Engineer: The target is the bifunctional adenosylcobalamin biosynthesis protein from Pseudomonadota.

Target sequence: MKELILGGARSGKSAHAQRRAAASGLPVTVIVTGTAGDAEMAERIAHHRAARPVHWRVVEAPLELAAALRAHAAPGRCLIVDCLTLWLMNVIDGDFEAERRALLEALPGLPGEVLFVANEIGLGIVPLGAETRRFRDEAGRLNQDLAAACERVTFVAAGLPLVLKG

Starting binder: SRAGVIELLVVIMGHFYLDKIDDFSREEVLSVAAEKIEPFLERRGYSDEDEIQSMIDEVLAQL

Computed backbone of the complex, before any changes:
């Protein structure tokens, strides 16, 4: 099953994704789209969970997200992608359309559970800068594409999940 | 423009990295955010180390 988990800054969306993954009882792999520093932070969170019977792994995939999903998705496993918004930052100046297409083509065939974390950045007033408007628009389009491909969509606000789809 | 790029980075970094200050120190979070900003600026064609650092500092000051 694929789920998209959306929220604004400080909404609790990442904590919700972690609780969903922990509740699965499956081995969890966190795919980090940030830097080595982001991976180190994710590993420290994963070490806290090491006292549990299921250990969490951390993998870096700043660019080729579809390839990382195909390599790490497996029956009886759970993936967390943290996060689509940072991934967009990485690819927006490159061949974003090709990477977006590869991602969407990979989703139907992925085994196991896959949780996508993404920021909702479109609910505020329209930004003045053209660069910021472009990024907001592309993030909104990407979120719509993922929402269509996922069986479940959850919006997290004030630490509370609201199921939008599934 | 320089100002537009800084605005964009404040938006992205604020949406992603400020969520992490509940689990990590602010100093550590901002250090990791700086690691993300630098290659983005290089992809946008900034090459002068002092200018890149000035832009990073300006973004982080707004977080």
């Amino acid at each position: 099953m694929k789920e998209l988990i959306l929220g604004g800054a400080r909404s609790g969306k990442s904590a919700h994704a972690q609780r969903r993954a922990a509740a699965s009882g499956l081995p969890v792999t966190v795919i980090v789209t940030g830097t080595a520093g982001d991976a180190e932070m994710a590993e420290r969170i994963a070490h806290h969970r090491a006292a549990r019977p299921v250990h969490w792994r951390v993998v870096e995939a700043p660019l080729e997200l579809a390839a990382a999903l195909r390599a790490h998705a497996a029956p009886g496993r759970c993936l967390i992608v943290d996060c689509l918004t940072l991934w967009l930052m990485n690819v927006i100046d490159g061949d974003f359309e090709a990477e977006r297409r590869a991602l969407l083509e990979a989703l139907p065939g992925l085994p196991g559970e896959v949780l996508f974390v993404a920021n909702e950045i479109g609910l505020g007033i329209v930004p003045l800068g053209a660069e910021t408007r472009r990024f907001r628009d592309e993030a909104g389009r990407l979120n719509q594409d993922l929402a269509a491909a996922c069986e479940r969509v959850t919006f997290v606000a004030a630490g509370l999940p609201l199921v939008l789809k599934g | 423009s320089r100002a537009g790029v800084i605005e964009l980075l404040v938006v992205i970094m604020g949406h992603f990295y400020l969520d992490k200050i509940d689990d990590f120190s602010r100093e550590e979070v901002l250090s990791v955010a700086a690691e993300k900003i630098e290659p983005f600026l290089e992809r946008r064609g900034y090459s002068d180390e002092d200018e890149i650092q000035s832009m990073i500092d300006e973004v982080l000051a707004q977080l």

Analyst: All structures and effects on binding here come from a prediction model, so they are presumably reasonable guesses rather than measurements.

Engineer: In the binder's first helix, Leu8 rests against the target's Glu131, Thr132 and Phe135. What does L8F do?

Analyst: Predicted binding is weaker, so the start remains the template. The ring reaches target Met89 but no longer lies against Thr132, and nearby binder residues lose contacts, suggesting an awkward fit here.

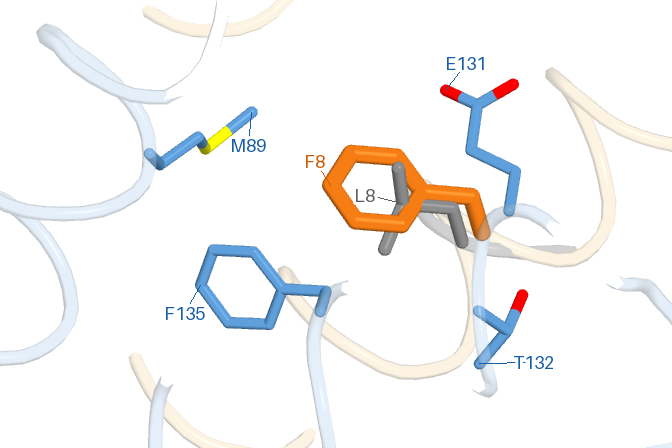
L8F beside target Met89, Glu131, Thr132 and Phe135, with the old side chain gray, the new one orange and target residues blue. These views use one predicted model apiece and draw its polar contacts as dashes; the description keeps to bonds found in a majority of the models.

Engineer: Glu28, in the second helix, forms a salt bridge with target Arg44. What about E28F?

Analyst: Predicted affinity hardly moves, and the template stays. Phenylalanine covers target Glu40, Met41 and Arg44, perhaps repaying the lost bridge with buried surface.

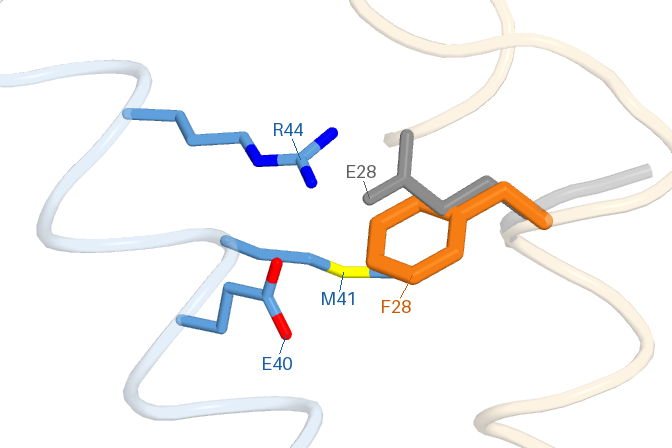
E28F with target Glu40, Met41 and Arg44.

Engineer: And E7H? This first-helix glutamate hydrogen-bonds to the target's Thr132 and Gly129 backbone.

Analyst: It is predicted to be harmless, though no improvement. Histidine keeps the Thr132 bond and loses the one to Gly129, which seems dispensable.

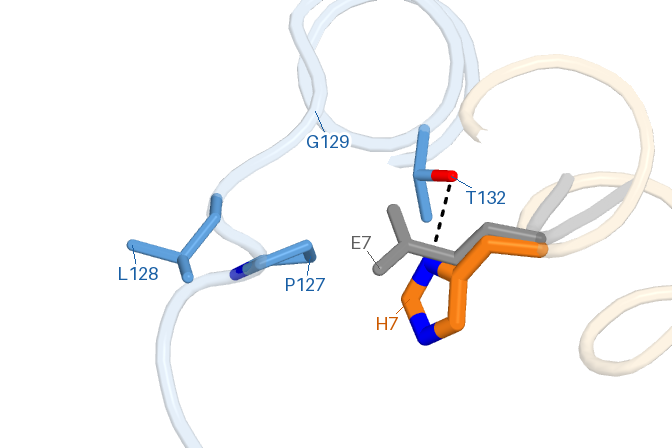
E7H near target Gly129 and Thr132.

Engineer: Asp19, late in the first helix, touches target Ala9, hydrogen-bonds to the Arg10 backbone and pairs with Lys13. How does D19T fare?

Analyst: It scores below the template. Threonine only leans on Arg10, and probably cannot replace a carboxylate suited to both a backbone amide and a positive lysine.

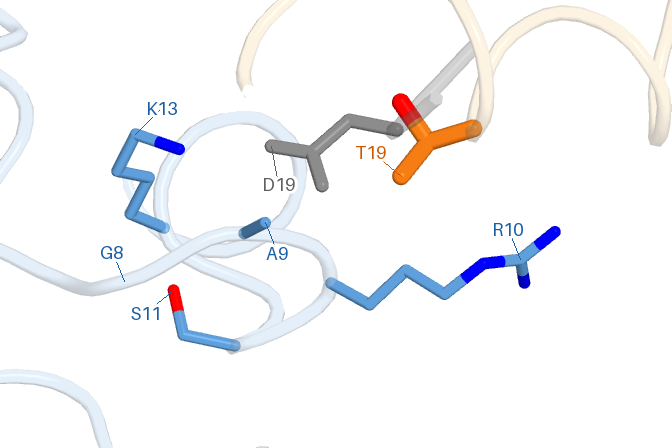
D19T with target Ala9, Arg10 and Lys13.

Engineer: What if that aspartate becomes an aromatic residue, with D19Y?

Analyst: The predicted effect is negative. Tyrosine lies against target Arg10 without the hydrogen bond or salt bridge, and its extra surface apparently fails to compensate.

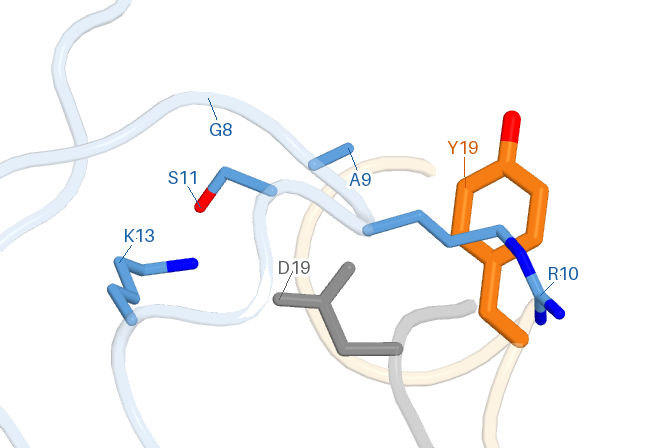
D19Y with target Ala9, Arg10 and Lys13.

Engineer: The next design combines G4L, E7K and I12V in the first helix. Gly4 grazes target Glu131 and Thr132, Glu7 bonds to Gly129 and Thr132, and Ile12 contacts Met89 and Phe135.

Analyst: Predicted affinity decreases sharply. Leu4 still only skims the target, Lys7 trades its hydrogen bonds for contact with target Leu128, and the shorter Val12 loses Met89. Either loss could matter, but the mutations cannot be separated.

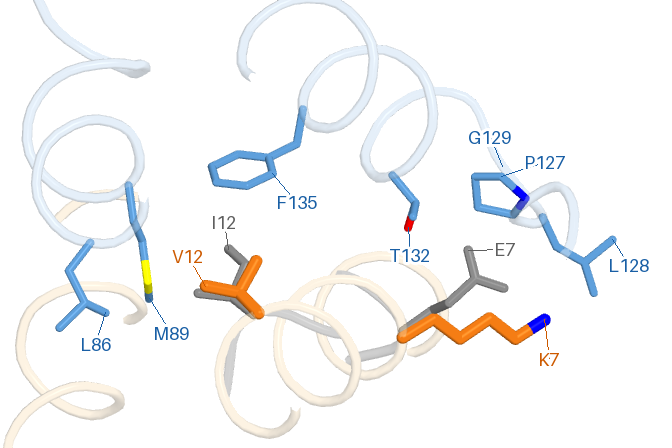
E7K and I12V near target Met89, Leu128, Gly129, Thr132 and Phe135.

Engineer: Back at Asp19, the partner of target Arg10 and Lys13, what does D19W give?

Analyst: Weaker predicted binding. Tryptophan also touches only Arg10. Small and large replacements lose the same polar links, which points to the carboxylate as the useful feature.

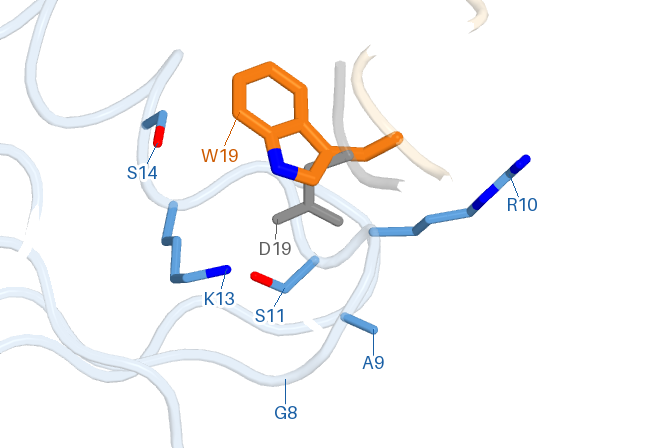
D19W with target Ala9, Arg10 and Lys13.

Engineer: How about L8R, replacing the leucine against target Glu131, Thr132 and Phe135?

Analyst: It is predicted to be harmful. Arginine keeps those contacts, adding a salt bridge to target Asp93 and a hydrogen bond to the Glu131 backbone. However, it approaches target Arg134, and repulsion may outweigh the gains.

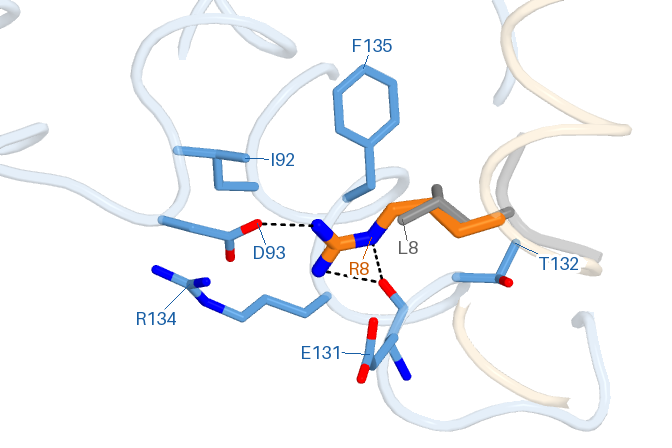
L8R with target Asp93, Glu131, Thr132, Arg134 and Phe135.

Engineer: And the opposite charge in place of that leucine, L8E?

Analyst: The predicted effect is neutral, so we keep leucine. Glutamate holds the same contacts, presumably through its methylene groups, although binder Arg44 loses its bridge to target Glu131.

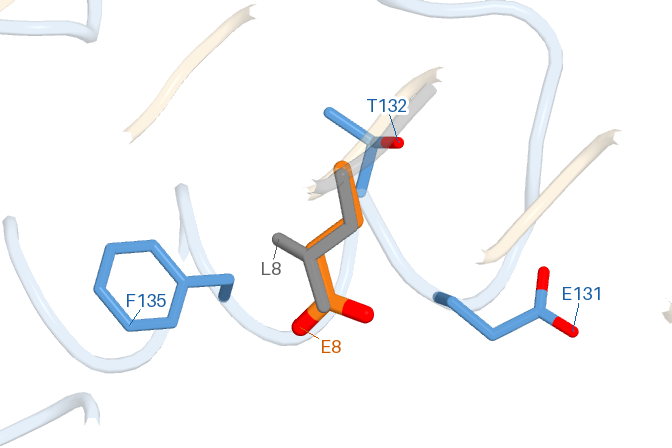
L8E with target Glu131, Thr132 and Phe135.

Engineer: Asp22, in the loop between the binder's helices, pairs with target Arg10. What happens with D22G?

Analyst: It scores level with the template, which stays. Glycine makes no lasting contact, so this bridge seems to contribute little.

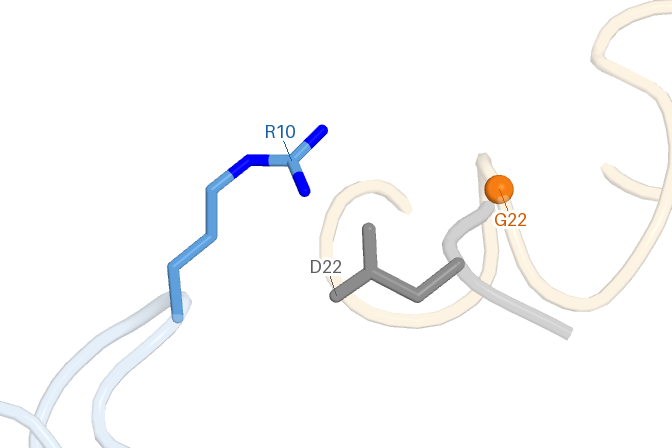
D22G with target Arg10.

Engineer: Now take D23Y, E28F and K36Y together. Loop residue Asp23 has no stable target contact, and Glu28 pairs with target Arg44. Lys36, in the second helix, touches target Thr35 and Met89 and hydrogen-bonds to Asn90.

Analyst: Predicted affinity increases, and this becomes the template. Tyr36 nestles among target Gly34, Thr35, Asp38, Leu86 and Met89, hydrogen-bonding to Asp38 and the Gly34 backbone. Phe28 covers target Glu40, Met41 and Arg44, while Tyr23 finds no steady partner. A ring with a hydroxyl plausibly suits the mixed pocket around Tyr36, but only E28F has appeared alone, without effect, so the credit is unresolved.

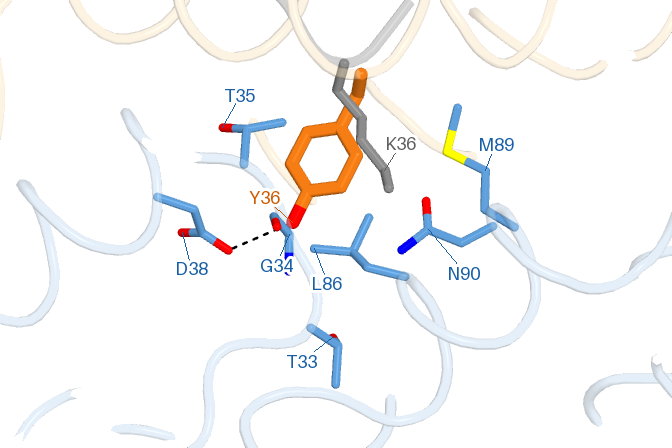
K36Y with target Gly34, Thr35, Asp38, Leu86, Met89 and Asn90.

Engineer: On this template, Leu8 still meets target Glu131, Thr132 and Phe135. What does L8F do here?

Analyst: This time the predicted effect is positive, and Phe8 joins the template. The ring reaches target Met89 while staying against all of leucine's partners, and binder Tyr36 gains a hydrogen bond to target Thr33. The preceding mutations may have shifted the fit enough to accommodate it.

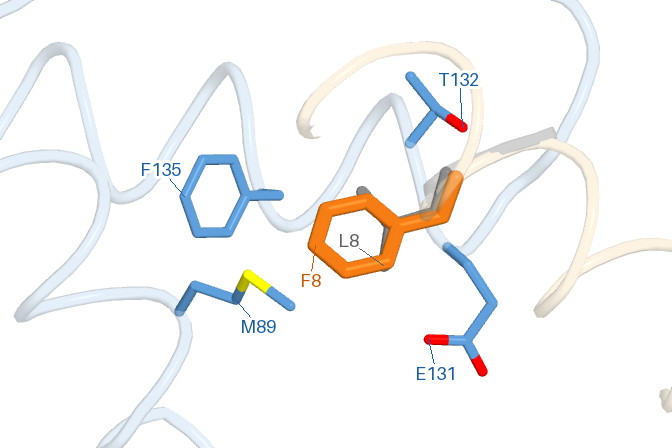
L8F on the updated template, with target Met89, Glu131, Thr132 and Phe135.

Engineer: With Phe8 spanning target Met89, Glu131, Thr132 and Phe135, what about F8D?

Analyst: Predicted binding is much weaker. Aspartate touches only Thr132. Since glutamate was tolerated earlier, short reach may matter more than charge.

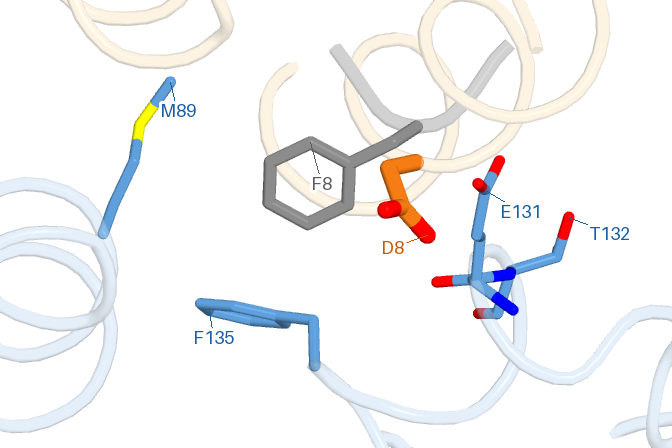
F8D with target Met89, Glu131, Thr132 and Phe135.

Engineer: And replacing the same ring through F8I?

Analyst: That scores below the template. Isoleucine retains target Thr132 and Phe135 but misses Met89 and Glu131, so being hydrophobic is apparently not enough.

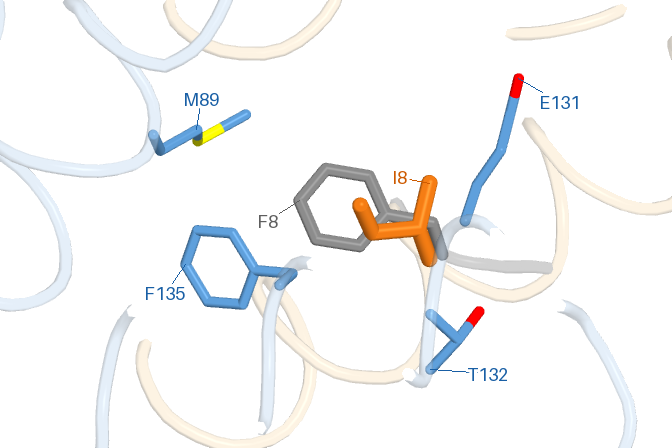
F8I with target Met89, Glu131, Thr132 and Phe135.

Engineer: Consider I12Y with V32K and E35D in the second helix. Ile12 contacts target Met89 and Phe135, Val32 lies against Gly37, Asp38 and Met41, and Glu35 hydrogen-bonds to Thr35 and the Gly37 backbone.

Analyst: Together they are predicted to be harmful. Tyr12 adds contacts with target Ile121 and Thr132, and Lys32 pairs with Glu40 but leaves Asp38. The shorter Asp35 loses its hydrogen bonds. That could be the cost, though no mutation is isolated.

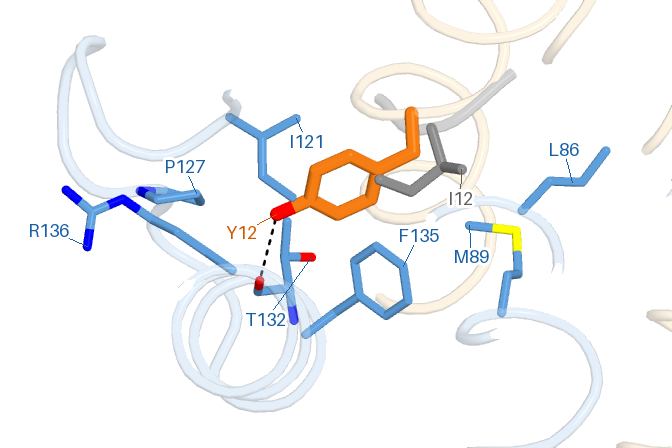
I12Y with target Met89, Ile121, Thr132 and Phe135.

Engineer: What of H15Q, I21A and F28E? In the first helix, His15 touches target Ala9 and Ile121 and bonds to Asn119, while Ile21 brushes Arg10. Phe28 covers target Glu40, Met41 and Arg44.

Analyst: The design scores far below the template. Gln15 keeps Ala9 and Asn119 but loses Ile121, Ala21 remains marginal, and Glu28 restores the Arg44 bridge. Lost ring contacts may contribute, but the blame cannot be assigned.

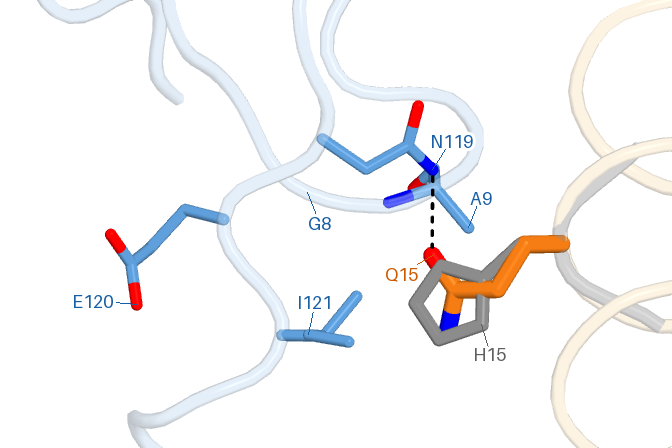
H15Q with target Ala9, Asn119 and Ile121.

Engineer: Val11, in the first helix, touches only target Thr132. How does V11F do?

Analyst: Predicted binding is stronger, making this the new template. Phenylalanine keeps Thr132 and extends to target Ile121, probably burying nonpolar surface beyond valine's reach. The gain comes despite binder His15 losing its bond to target Asn119.

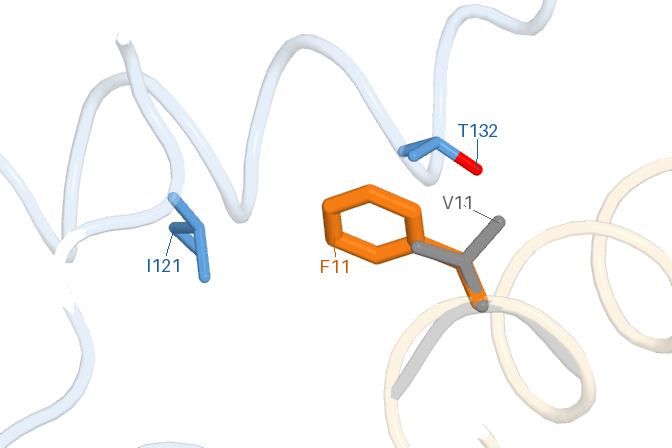
V11F with target Ile121 and Thr132.

Engineer: Loop residue Tyr23 has no persistent contact with the target. What about Y23Q?

Analyst: The predicted effect is strongly negative. Glutamine only grazes target Gln18 and Ile45, which does not explain the drop. Binder Ile12, Phe16 and Leu18 each lose a contact, so tyrosine might help position the first helix indirectly.

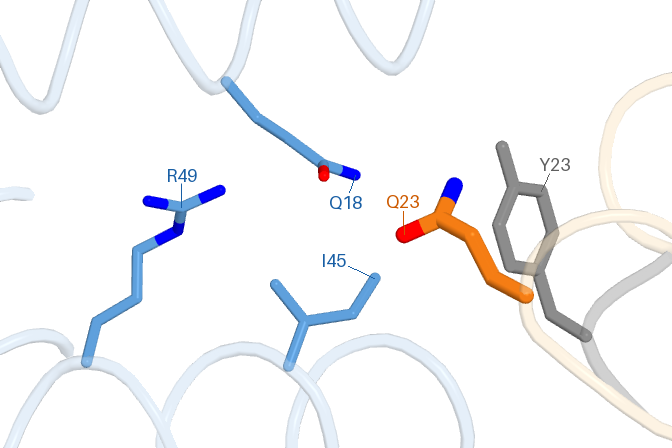
Y23Q near target Gln18 and Ile45.

Engineer: And I12M, H15F and I37W? Ile12 contacts target Leu86, Met89 and Phe135, His15 meets Ala9 and Ile121, and Ile37, in the second helix, skims Met89.

Analyst: Predicted affinity falls steeply. Met12 keeps only Phe135, Phe15 adds target Gly8 and Asn119, and Trp37 stays peripheral. Binder Met13 also loses Met89. Poorer packing around that methionine is a possible cause, though the mutations' effects are entangled.

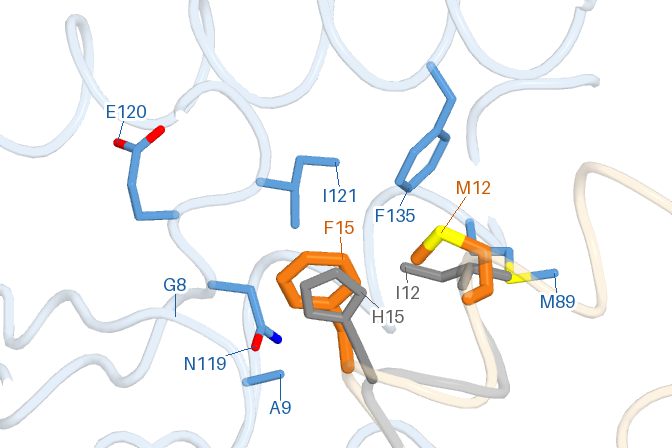
H15F and I12M with target Gly8, Ala9, Met89, Asn119, Ile121 and Phe135.

Engineer: Which design is best overall?

Analyst: The one carrying L8F, V11F, D23Y, E28F and K36Y. It scores far above the start, with a confidently predicted interface.

Final binder: SRAGVIEFLVFIMGHFYLDKIDYFSREFVLSVAAEYIEPFLERRGYSDEDEIQSMIDEVLAQL

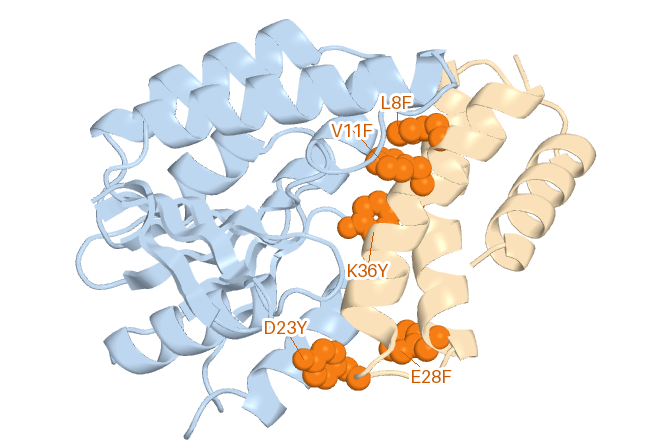
The final complex, with the target pale blue, the binder pale orange and side chains that differ from the start as orange spheres.

Engineer: So what does this target want from a binder?

Analyst: The predictions favor a hydrophobic first helix, with Phe8, Phe11, Ile12 and Phe16 covering the target's Leu86, Met89, Ile121, Thr132 and Phe135, although Phe8 helps only alongside the loop and second-helix mutations. They also favor a carboxylate at binder position 19, facing target Lys13 and the Arg10 backbone.

The best design has binder Phe24, Phe28 and Val32 around target Met41, and Tyr36 combining packing with hydrogen bonds near target Asp38, though their individual value is not established. Tyr23 appears worth keeping despite lacking a steady contact, whereas the salt bridges of binder Asp22 and Glu28 look replaceable.

The predictions argue against arginine, aspartate or isoleucine at binder position 8, uncharged replacements for Asp19, and glutamine at 23. Changes to binder Ile12 or His15 warrant caution, as they appear only in combinations with weaker predicted binding.